# Mutating a nanobody against chemotaxis protein CheX

The target is the chemotaxis protein CheX from Bacillaceae: MTEALLNGMISAISQTIPLEHSINKTSPIGDSILIDFGVFIGFTGDVKGKLLFSGDNSLFAYIGKALYGMELEGEMLVSFSGELGNMLAGGFSTSIESDKINIDITAPTIMEGHTAITGFKDGVKIPVEFPHSRHLAVFLLLD

The binder is a nanobody, numbered sequentially along its chain, which starts as: QVQLQESGGGLVQAGGSLRLSCAASGNQSKYKMMGWYRQAPGKEREFVAAINWNGDTFYADSVKGRFTISRDNAKNTVYLQMNSLKPEDTAVYYCASGLFKYWGQGTQVTVSS

The two are predicted to dock like this:
């Protein structure tokens, strides 16, 4: 995992989410990732891979309420979570342009239920902590 | 990043119809969730409708059954078809995207009795 990609994703998190948070020590990941809910966005170009933004519904509702001032539930919460993923992926793409890395991102895919993600060659987990024990796990996966 | 331009507002009699359009430009507009908010004089801006990248739609209760949001990805345009208009629908209507970080200039809709 190159430093440019990792720093680009960290920068995107900080610039996109206007809430107090801490970005904890990144960690390598094993052969699979197990999630209950997340937003999956692919990228291609100079590098190929995937971004996965994983957290529970209360986390995404927390972020959504701060951004919109409205309570989000059900299908609307799912859609807003996908749009948050779009914004994070867009910020990632923009951030790595300064390192001459150009990518295209795909439409978001919502992952619900107990889902195992496999088939990546390399990956890193970026844990993001919010107040009141809310957690966003960002996975940067390379093909 | 994203630029939004609304059109289609105007004066209409109660019971009438209008169609608002919002042309979007920018690198990420084709996959974005788009929506409409409105603001009447002396009131806070309120949610009207949204459409996601898959075409799923969401509506405020006050407009459900009367308003229809749609999108044309080839034209990068979102539409709000407003039927059975009431004087209470009078407001400036704003197109929005990017978790409503980006807003258009607004278009006035006035519904006379």
């Amino acid at each position: 995992m190159t430093e440019a990609l990792l720093n680009g994703m960290i920068s995107a998190i900080s610039q996109t989410i206007p809430l107090e948070h801490s970005i904890n020590k990144t960690s390598p990941i094993g052969d699979s990732i197990l999630i209950d809910f997340g937003v999956f966005i692919g990228f291609t170009g100079d590098v190929k891979g995937k971004l996965l933004f994983s957290g529970d519904n209360s986390l995404f509702a927390y972020i959504g309420k701060a951004l919109y001032g409205m309570e989000l539930e059900g299908e609307m919460l799912v859609s807003f979570s996908g749009e948050l993923g779009n914004m994070l992926a867009g910020g990632f793409s923009t951030s790595i342009e300064s390192d001459k890395i150009n990518i295209d991102i795909t439409a978001p895919t919502i992952m619900e239920g107990h889902t195992a993600i496999t088939g990546f060659k390399d990956g890193v987990k970026i844990p993001v902590e919010f107040p009141h024990s809310r957690h966003l796990a960002v996975f940067l996966l390379l093909d | 990043q994203v630029q939004l331009q609304e059109s289609g507002g105007g004066l209409v009699q109660a019971g009438g119809s209008l169609r608002l359009s919002c042309a979007a430009s920018g690198n990420q507009s084709k996959y974005k969730m788009m929506g409409w908010y409105r603001q009447a004089p002396g009131k806070e801006r309120e949610f009207v409708a949204a459409i996601n990248w898959n075409g799923d739609t969401f509506y405020a209760d006050s407009v459900k059954g009367r308003f229809t949001i749609s999108r044309d990805n080839a034209k990068n345009t979102v539409y709000l078809q407003m039927n059975s208009l009431k004087p209470e629908d009078t407001a400036v209507y704003y197109c929005a995207s990017g978790l409503f970080k980006y807003w258009g200039q607004g278009t006035q809709v006035t519904v006379s009795s």

All structures and binding effects described here are predicted by computation, and none has been measured.

## The CDR loops against the target's helices

What happens with N52L + L99R + K101L, which alters CDR2 and CDR3 together? The mutant is predicted to weaken binding greatly, and the starting design remains the parent sequence. In that design, the binder's Asn52 hydrogen-bonds to the target's Ser79, and Lys101 just grazes the target's Met87. The binder's Leu99 lies against a mostly hydrophobic patch of target helices, formed by Leu67, Tyr68, Phe80, Glu83, Leu84 and Met87.

The mutant cannot be placed reliably, so there are no new contacts to read. Losing a hydrogen bond and putting a charge into that patch are both plausible costs, but their effects cannot be separated.

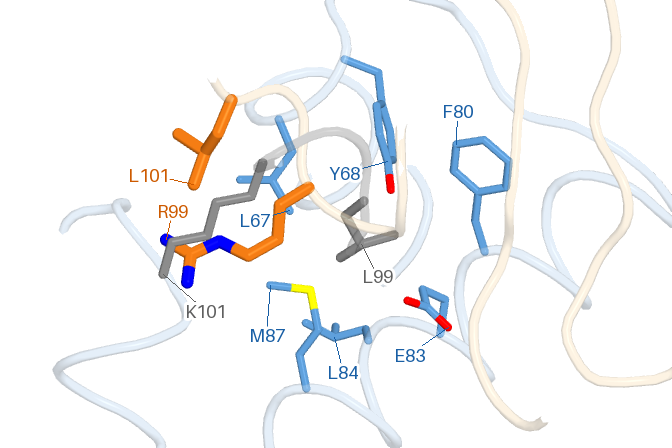
L99R and K101L near the target's Tyr68, Phe80, Glu83 and Met87, with old side chains in gray, new ones in orange and target residues in blue. These views use one predicted model apiece and draw its polar contacts as dashes; the text follows the consensus of the predictions, so the two can differ.

How does F58Q, an exchange of an aromatic ring for an amide in CDR2, affect the complex? The modelled interface improves, and this mutant becomes the parent sequence. Phe58 rested against the target's Glu75, Met76 and Ser79. Gln58 still touches Met76, adds Leu72, and hydrogen-bonds to the backbone of Glu71 and Glu73 in a target loop. Loops often expose backbone groups that an amide can pair with and a phenyl ring cannot, which may explain the gain.

The whole binder also shifts. Its Met33 and Tyr37 reach the target's Tyr68 and its Asn52 reaches Met76, while its Tyr31 lets go of Asn86, Thr106 and Ala107.

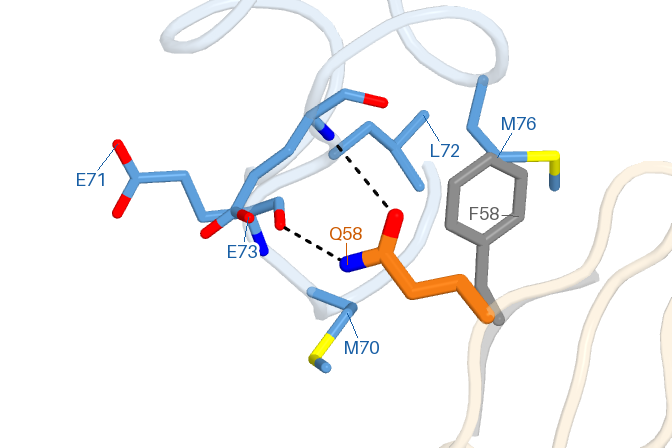
F58Q beside the target's Met70, Glu71, Leu72, Glu73 and Met76.

What does M33I do in CDR1? Predicted binding is essentially unchanged, so the parent sequence is kept. Like Met33, Ile33 contacts the target's Tyr68, Met76, Ser79 and Phe80, and its backbone hydrogen-bonds to Glu83. This surface seems to accept a branched hydrophobic side chain as readily as a flexible one.

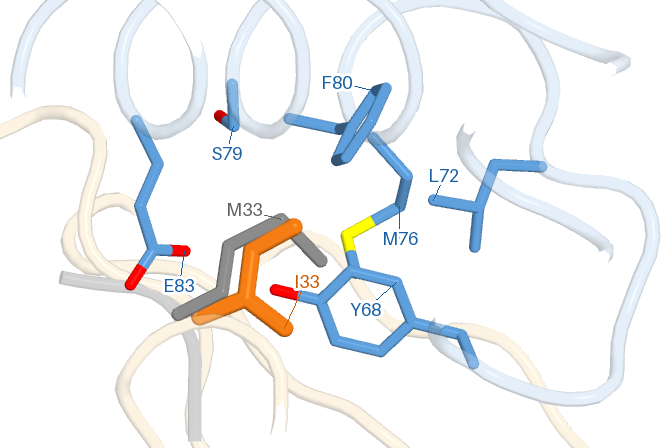
M33I among the target's Tyr68, Met76, Ser79, Phe80 and Glu83.

## The hydrophobic patch around the target's Phe80

How does Y59D + L99S fare, with polar side chains at both positions? The predicted effect is neutral, and neither mutation is retained. The binder's residue 59 only brushes the target's Met70, whether it is Tyr or Asp. Ser99 stays in touch with the target's Leu67 and Met87, gives up the rest of leucine's packing, and makes a backbone hydrogen bond to Glu83. That bond may offset the lost packing, although Y59D could also contribute.

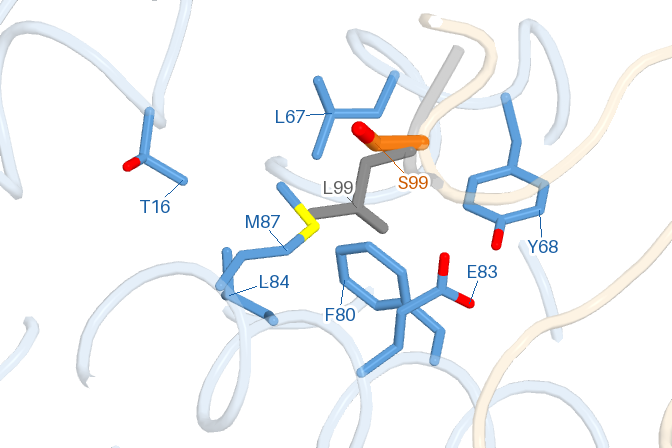
L99S facing the target's Leu67, Tyr68, Phe80, Glu83, Leu84 and Met87.

What about A50K + D56K + L99T? This combination is predicted to diminish binding severely and is dropped. In the parent sequence, the binder's Ala50 lies at the edge of contact with the target's Met76, and Asp56 touches Met76 and the like-charged Glu75. A lysine at 56 could in principle relieve that repulsion, but the mutant yields no trustworthy arrangement in which to check. Lys50 might crowd the interface, and Thr99 might cover the hydrophobic patch poorly; no single mutation can be blamed.

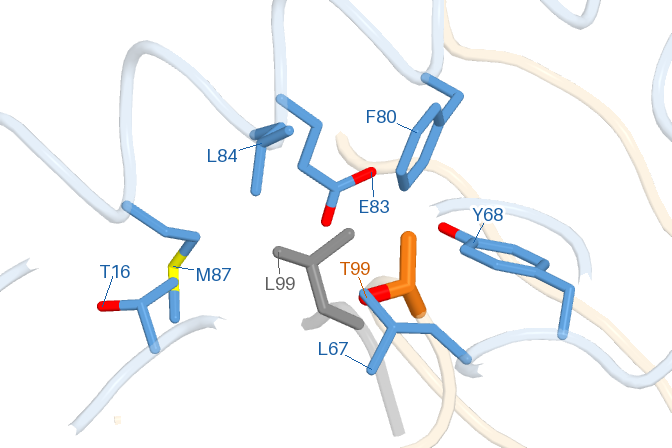
L99T shown with the target's Leu67, Tyr68, Phe80, Leu84 and Met87.

How does the interface respond to the aromatic rings of T57Y + L99Y + K101W? It deteriorates sharply in the model, leaving the parent sequence in place. The binder's Tyr57 skims the target's Met76 as threonine did, and Trp101 meets Met87 as lysine did. The clearest difference is at 99, where tyrosine hydrogen-bonds to the target's Glu83 and keeps Tyr68 and Met87, but loses Leu67, Phe80 and Leu84. A rigid ring with a polar tip may fit the patch badly, though the other mutations could share the cost.

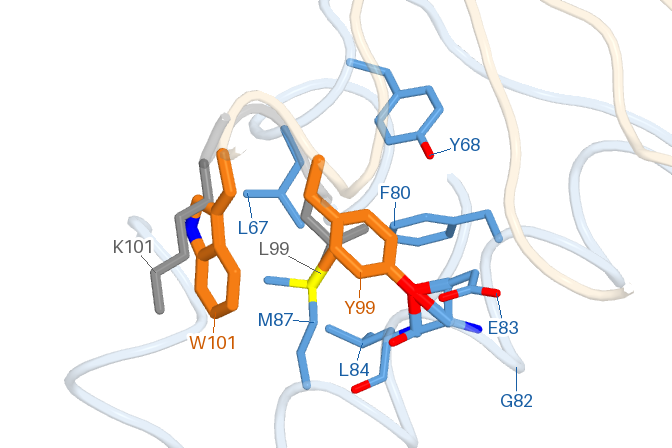
L99Y and K101W near the target's Tyr68, Phe80, Glu83, Leu84 and Met87.

What does L99N do on its own? It is predicted to weaken binding and is not carried forward. Asparagine is close to leucine in size but polar, and Asn99 makes only glancing contact with the target's Leu67, Tyr68 and Met87. A new hydrogen bond from the backbone of the binder's Gly98 to the target's Tyr68 apparently does not make up the difference. This single mutation suggests that leucine's packing matters, even though the Ser99 mutant, with its bond to Glu83, managed with less.

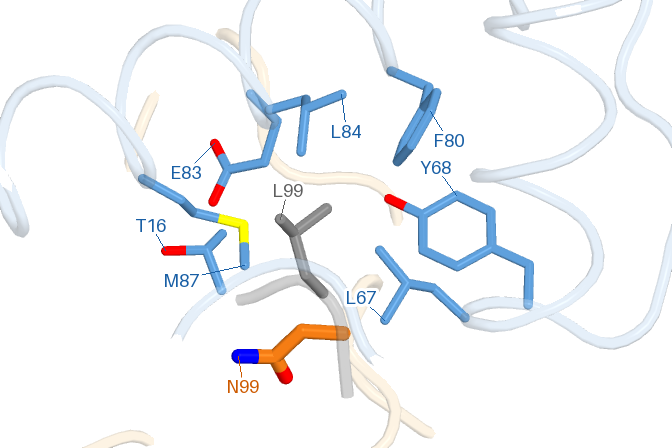
L99N against the target's Leu67, Tyr68, Phe80, Leu84 and Met87.

## The rim from the target's Leu67 to Met76

What follows when D56T + T57S removes a negative charge from CDR2? Predicted binding holds steady, and so does the parent sequence. Thr56 replaces the like-charge pairing with a hydrogen bond to the target's Glu75, while keeping contact with Glu75 and Met76. Ser57 is as marginal to Met76 as Thr57 was. The chemistry looks more favorable, so the repulsion may have cost little, perhaps because water screens it.

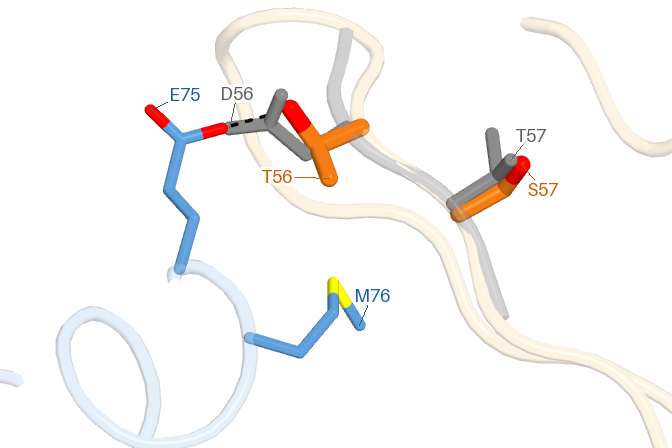
D56T and T57S next to the target's Glu75 and Met76.

What if that mutation at 56 is paired with one in CDR3, as D56T + F100L? The predicted effect is strongly negative, and the mutant is set aside. Thr56 again touches the target's Glu75 and Met76, this time without the hydrogen bond. Leu100 meets the target's Leu67 and Tyr68 just as Phe100 did, but the neighboring Leu99 loses the target's Leu84. Since D56T was tolerated alongside T57S, suspicion falls on F100L, yet these small contact changes hardly explain so large a drop.

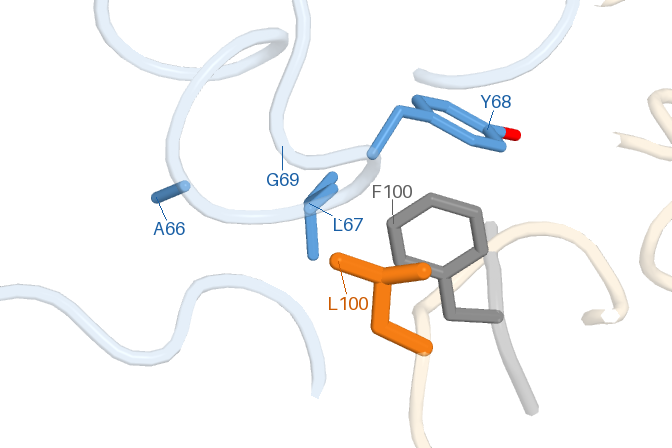
F100L beside the target's Ala66, Leu67, Tyr68 and Gly69.

Where does Q28N + F100N lead? The pair is predicted to boost binding, and both mutations enter the parent sequence. The binder's residue 28, in CDR1, has no consistent contact with the target before or after. Asn100 trades phenylalanine's packing against the target's Leu67 and Tyr68 for a hydrogen bond to the backbone of Leu67. That residue lies near the end of a helix, where carbonyl groups often lack partners. F100N is therefore the likelier contributor, though it is not tested alone.

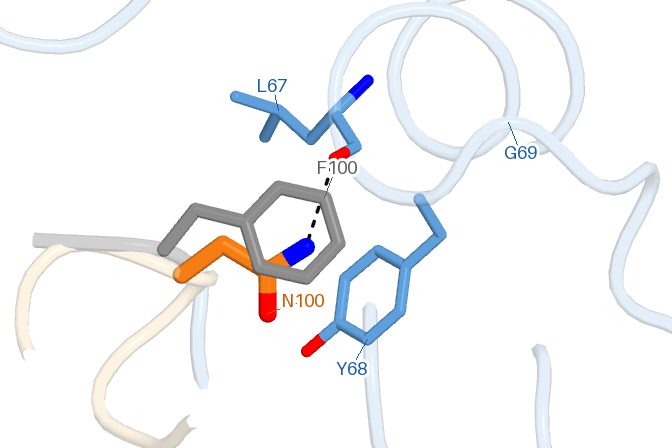
F100N beside the target's Leu67, Tyr68 and Gly69.

What is the effect of Q58W, back in CDR2? It is predicted to weaken binding drastically, so Gln58 stays. Glutamine hydrogen-bonds to the backbone of the target's Glu71 and Glu73 and rests against Leu72. With tryptophan, the model finds no convincing way to seat the binder. The bulky indole probably cannot reproduce those bonds, which agrees with glutamine's advantage over phenylalanine here.

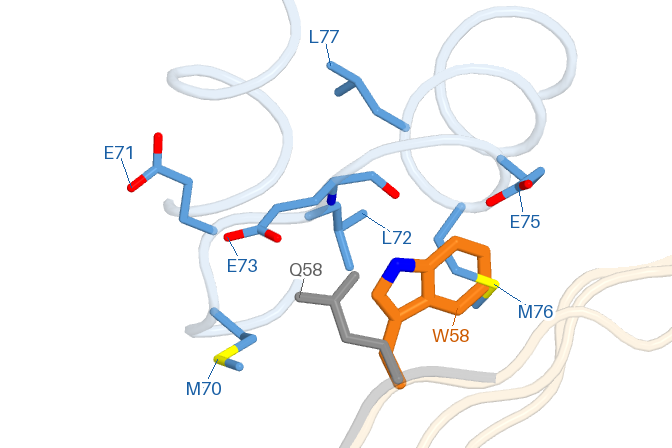
Q58W shown with the target's Glu71, Leu72, Glu73, Glu75 and Met76.

## The target's Tyr68 and its acidic neighbors

What comes of K32H + M33I + G98P, spanning CDR1 and CDR3? The mutant is predicted to strengthen binding and becomes the parent sequence. His32, like Lys32, hardly reaches the target's Glu83. Ile33 keeps the target's Tyr68, Ser79 and Phe80 and adds Met76, but lacks the backbone bond to Glu83. Gly98 only skirted the target's Glu83 and Met87, whereas Pro98 sits against Tyr68. Nearby, the binder's Leu99 loses the target's Leu67, and Asn100 switches its hydrogen bond from Leu67 to Glu83.

Proline rings pair well with aromatic faces and can stiffen a loop, making G98P an attractive explanation. M33I was neutral in an earlier background, but the gain can be assigned only to the combination.

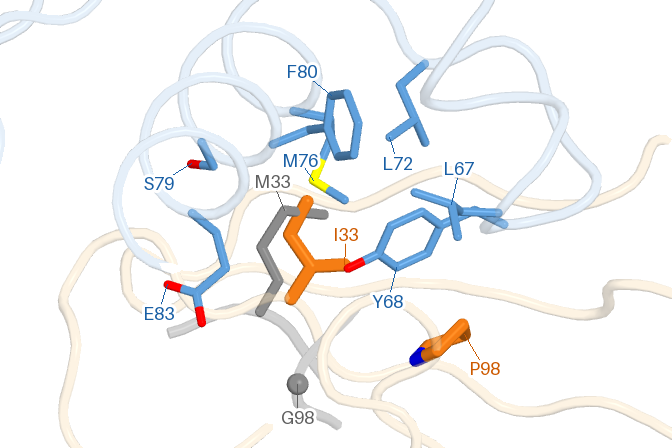
M33I and G98P around the target's Tyr68, Met76, Ser79, Phe80 and Glu83.

How does W53Q + N54R, which puts a positive charge in CDR2, compare? The modelled interface is neither better nor worse, and the mutations are not kept. Trp53 touched the target in the starting design, but in this parent sequence neither it nor Asn54 makes a lasting contact, and nor does Gln53 in the mutant. Arg54 forms a salt bridge with the target's Glu75. Meanwhile, the target's Glu83 gains a backbone bond from the binder's Ile33 and loses contact with Tyr31. Surface salt bridges compete with water, which may be why this one brings no net gain.

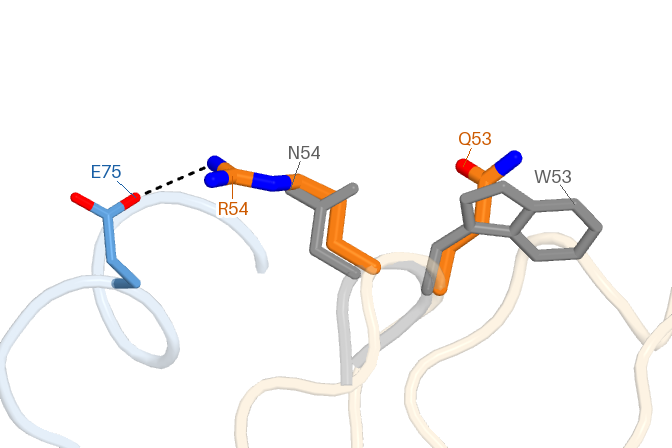
W53Q and N54R near the target's Glu75.

What happens when Y31N shortens a CDR1 side chain? Predicted binding stays about level, and the parent sequence stands. Tyr31 spreads across the target's Ser79, Gly82, Glu83, Pro108 and Ile110, while Asn31 retains only a faint contact with Glu83. The binder's Ile33 regains its backbone bond to Glu83, which may compensate. Alternatively, the tyrosine may contribute less than its broad footprint suggests.

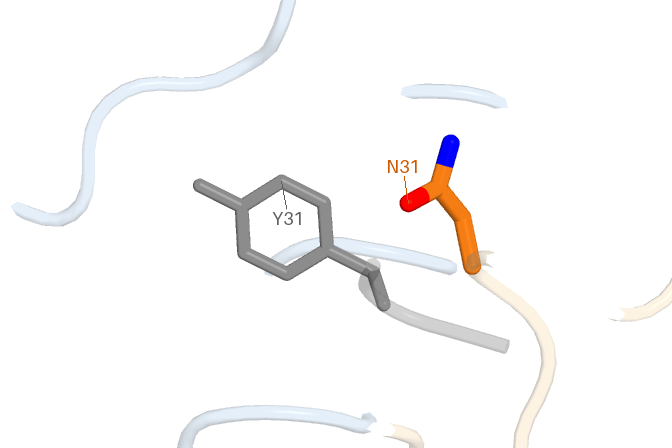
Y31N on the binder, with no target residue close enough to be drawn.

And what does the larger hydrophobic side chain of L99W do? The predicted effect is negative, so Leu99 remains. Trp99 keeps the target's Phe80, Leu84 and Met87 and adds Leu67, but loses Tyr68 and Glu83. The target's Glu83 also loses its contact with the binder's Tyr31 and its hydrogen bond with Asn100, although the Ile33 backbone bond returns. Hydrophobicity alone seems insufficient here, as the larger ring may unsettle neighboring interactions.

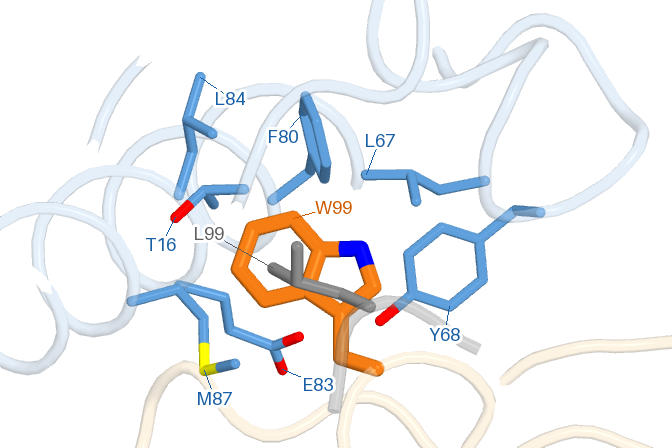
L99W among the target's Leu67, Tyr68, Phe80, Glu83, Leu84 and Met87.

What results from W53Q + N54R + Y59F? There is no appreciable change in predicted binding, and the parent sequence is retained. Gln53 again makes no steady contact, and Phe59 grazes the target's Met70 as tyrosine did. Arg54, where asparagine had no stable partner, now pairs its salt bridge to the target's Glu75 with a hydrogen bond to Ser79. At the target's Glu83, the Ile33 backbone bond appears while the Tyr31 contact and Asn100 bond disappear. The gains and losses may simply cancel.

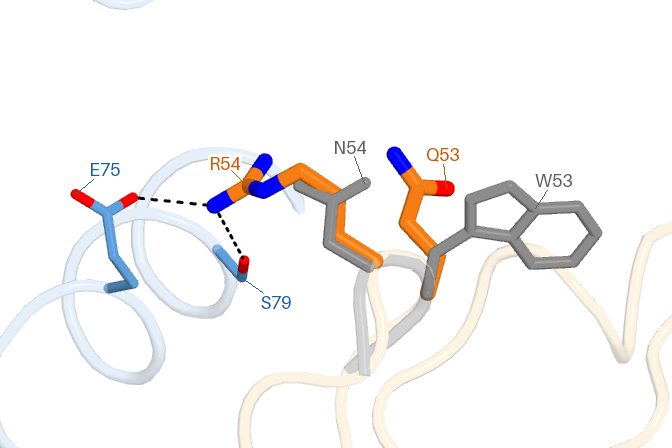
W53Q and N54R near the target's Glu75 and Ser79.

## The interface as a whole

The best design carries Q28N + K32H + M33I + F58Q + G98P + F100N. It is predicted to bind far more strongly than the starting design, with a confidently modelled interface.

Its sequence is: QVQLQESGGGLVQAGGSLRLSCAASGNNSKYHIMGWYRQAPGKEREFVAAINWNGDTQYADSVKGRFTISRDNAKNTVYLQMNSLKPEDTAVYYCASPLNKYWGQGTQVTVSS

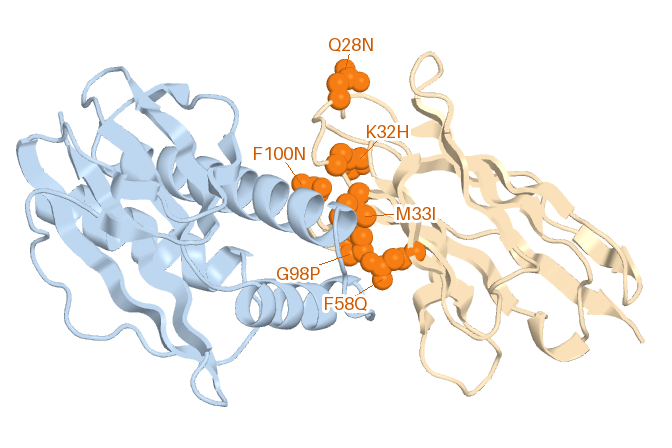
The whole final complex, with the target in pale blue, the binder in pale orange and side chains that differ from the start as orange spheres.

What, then, does CheX want from a binder? The predictions favor a compact hydrophobic center. The binder's Leu99 covers the target's Tyr68, Phe80, Leu84 and Met87, and isoleucine or methionine at 33 lies against Tyr68, Met76 and Phe80. In the best design, Pro98 and the framework's Tyr37 also gather around the target's Tyr68.

Around that center, the predictions favor amides that can hydrogen-bond. The clearest case is the binder's Gln58, which pairs with the backbone of the target's Glu71 and Glu73. Asn100 bonds to the target's Glu83 and Asn52 to Ser79, though neither is tested in isolation.

The modelled results argue against aromatic rings at binder position 58, against asparagine or tryptophan at 99 and, less certainly, against leucine at 100. Serine at 99 is tolerated in one combination, while arginine, threonine and tyrosine there appear only in combinations that fare much worse. Positions 31, 53 and 59 look permissive, and giving the target's Glu75 a partner at 54 or 56 brings no predicted gain in these mutants.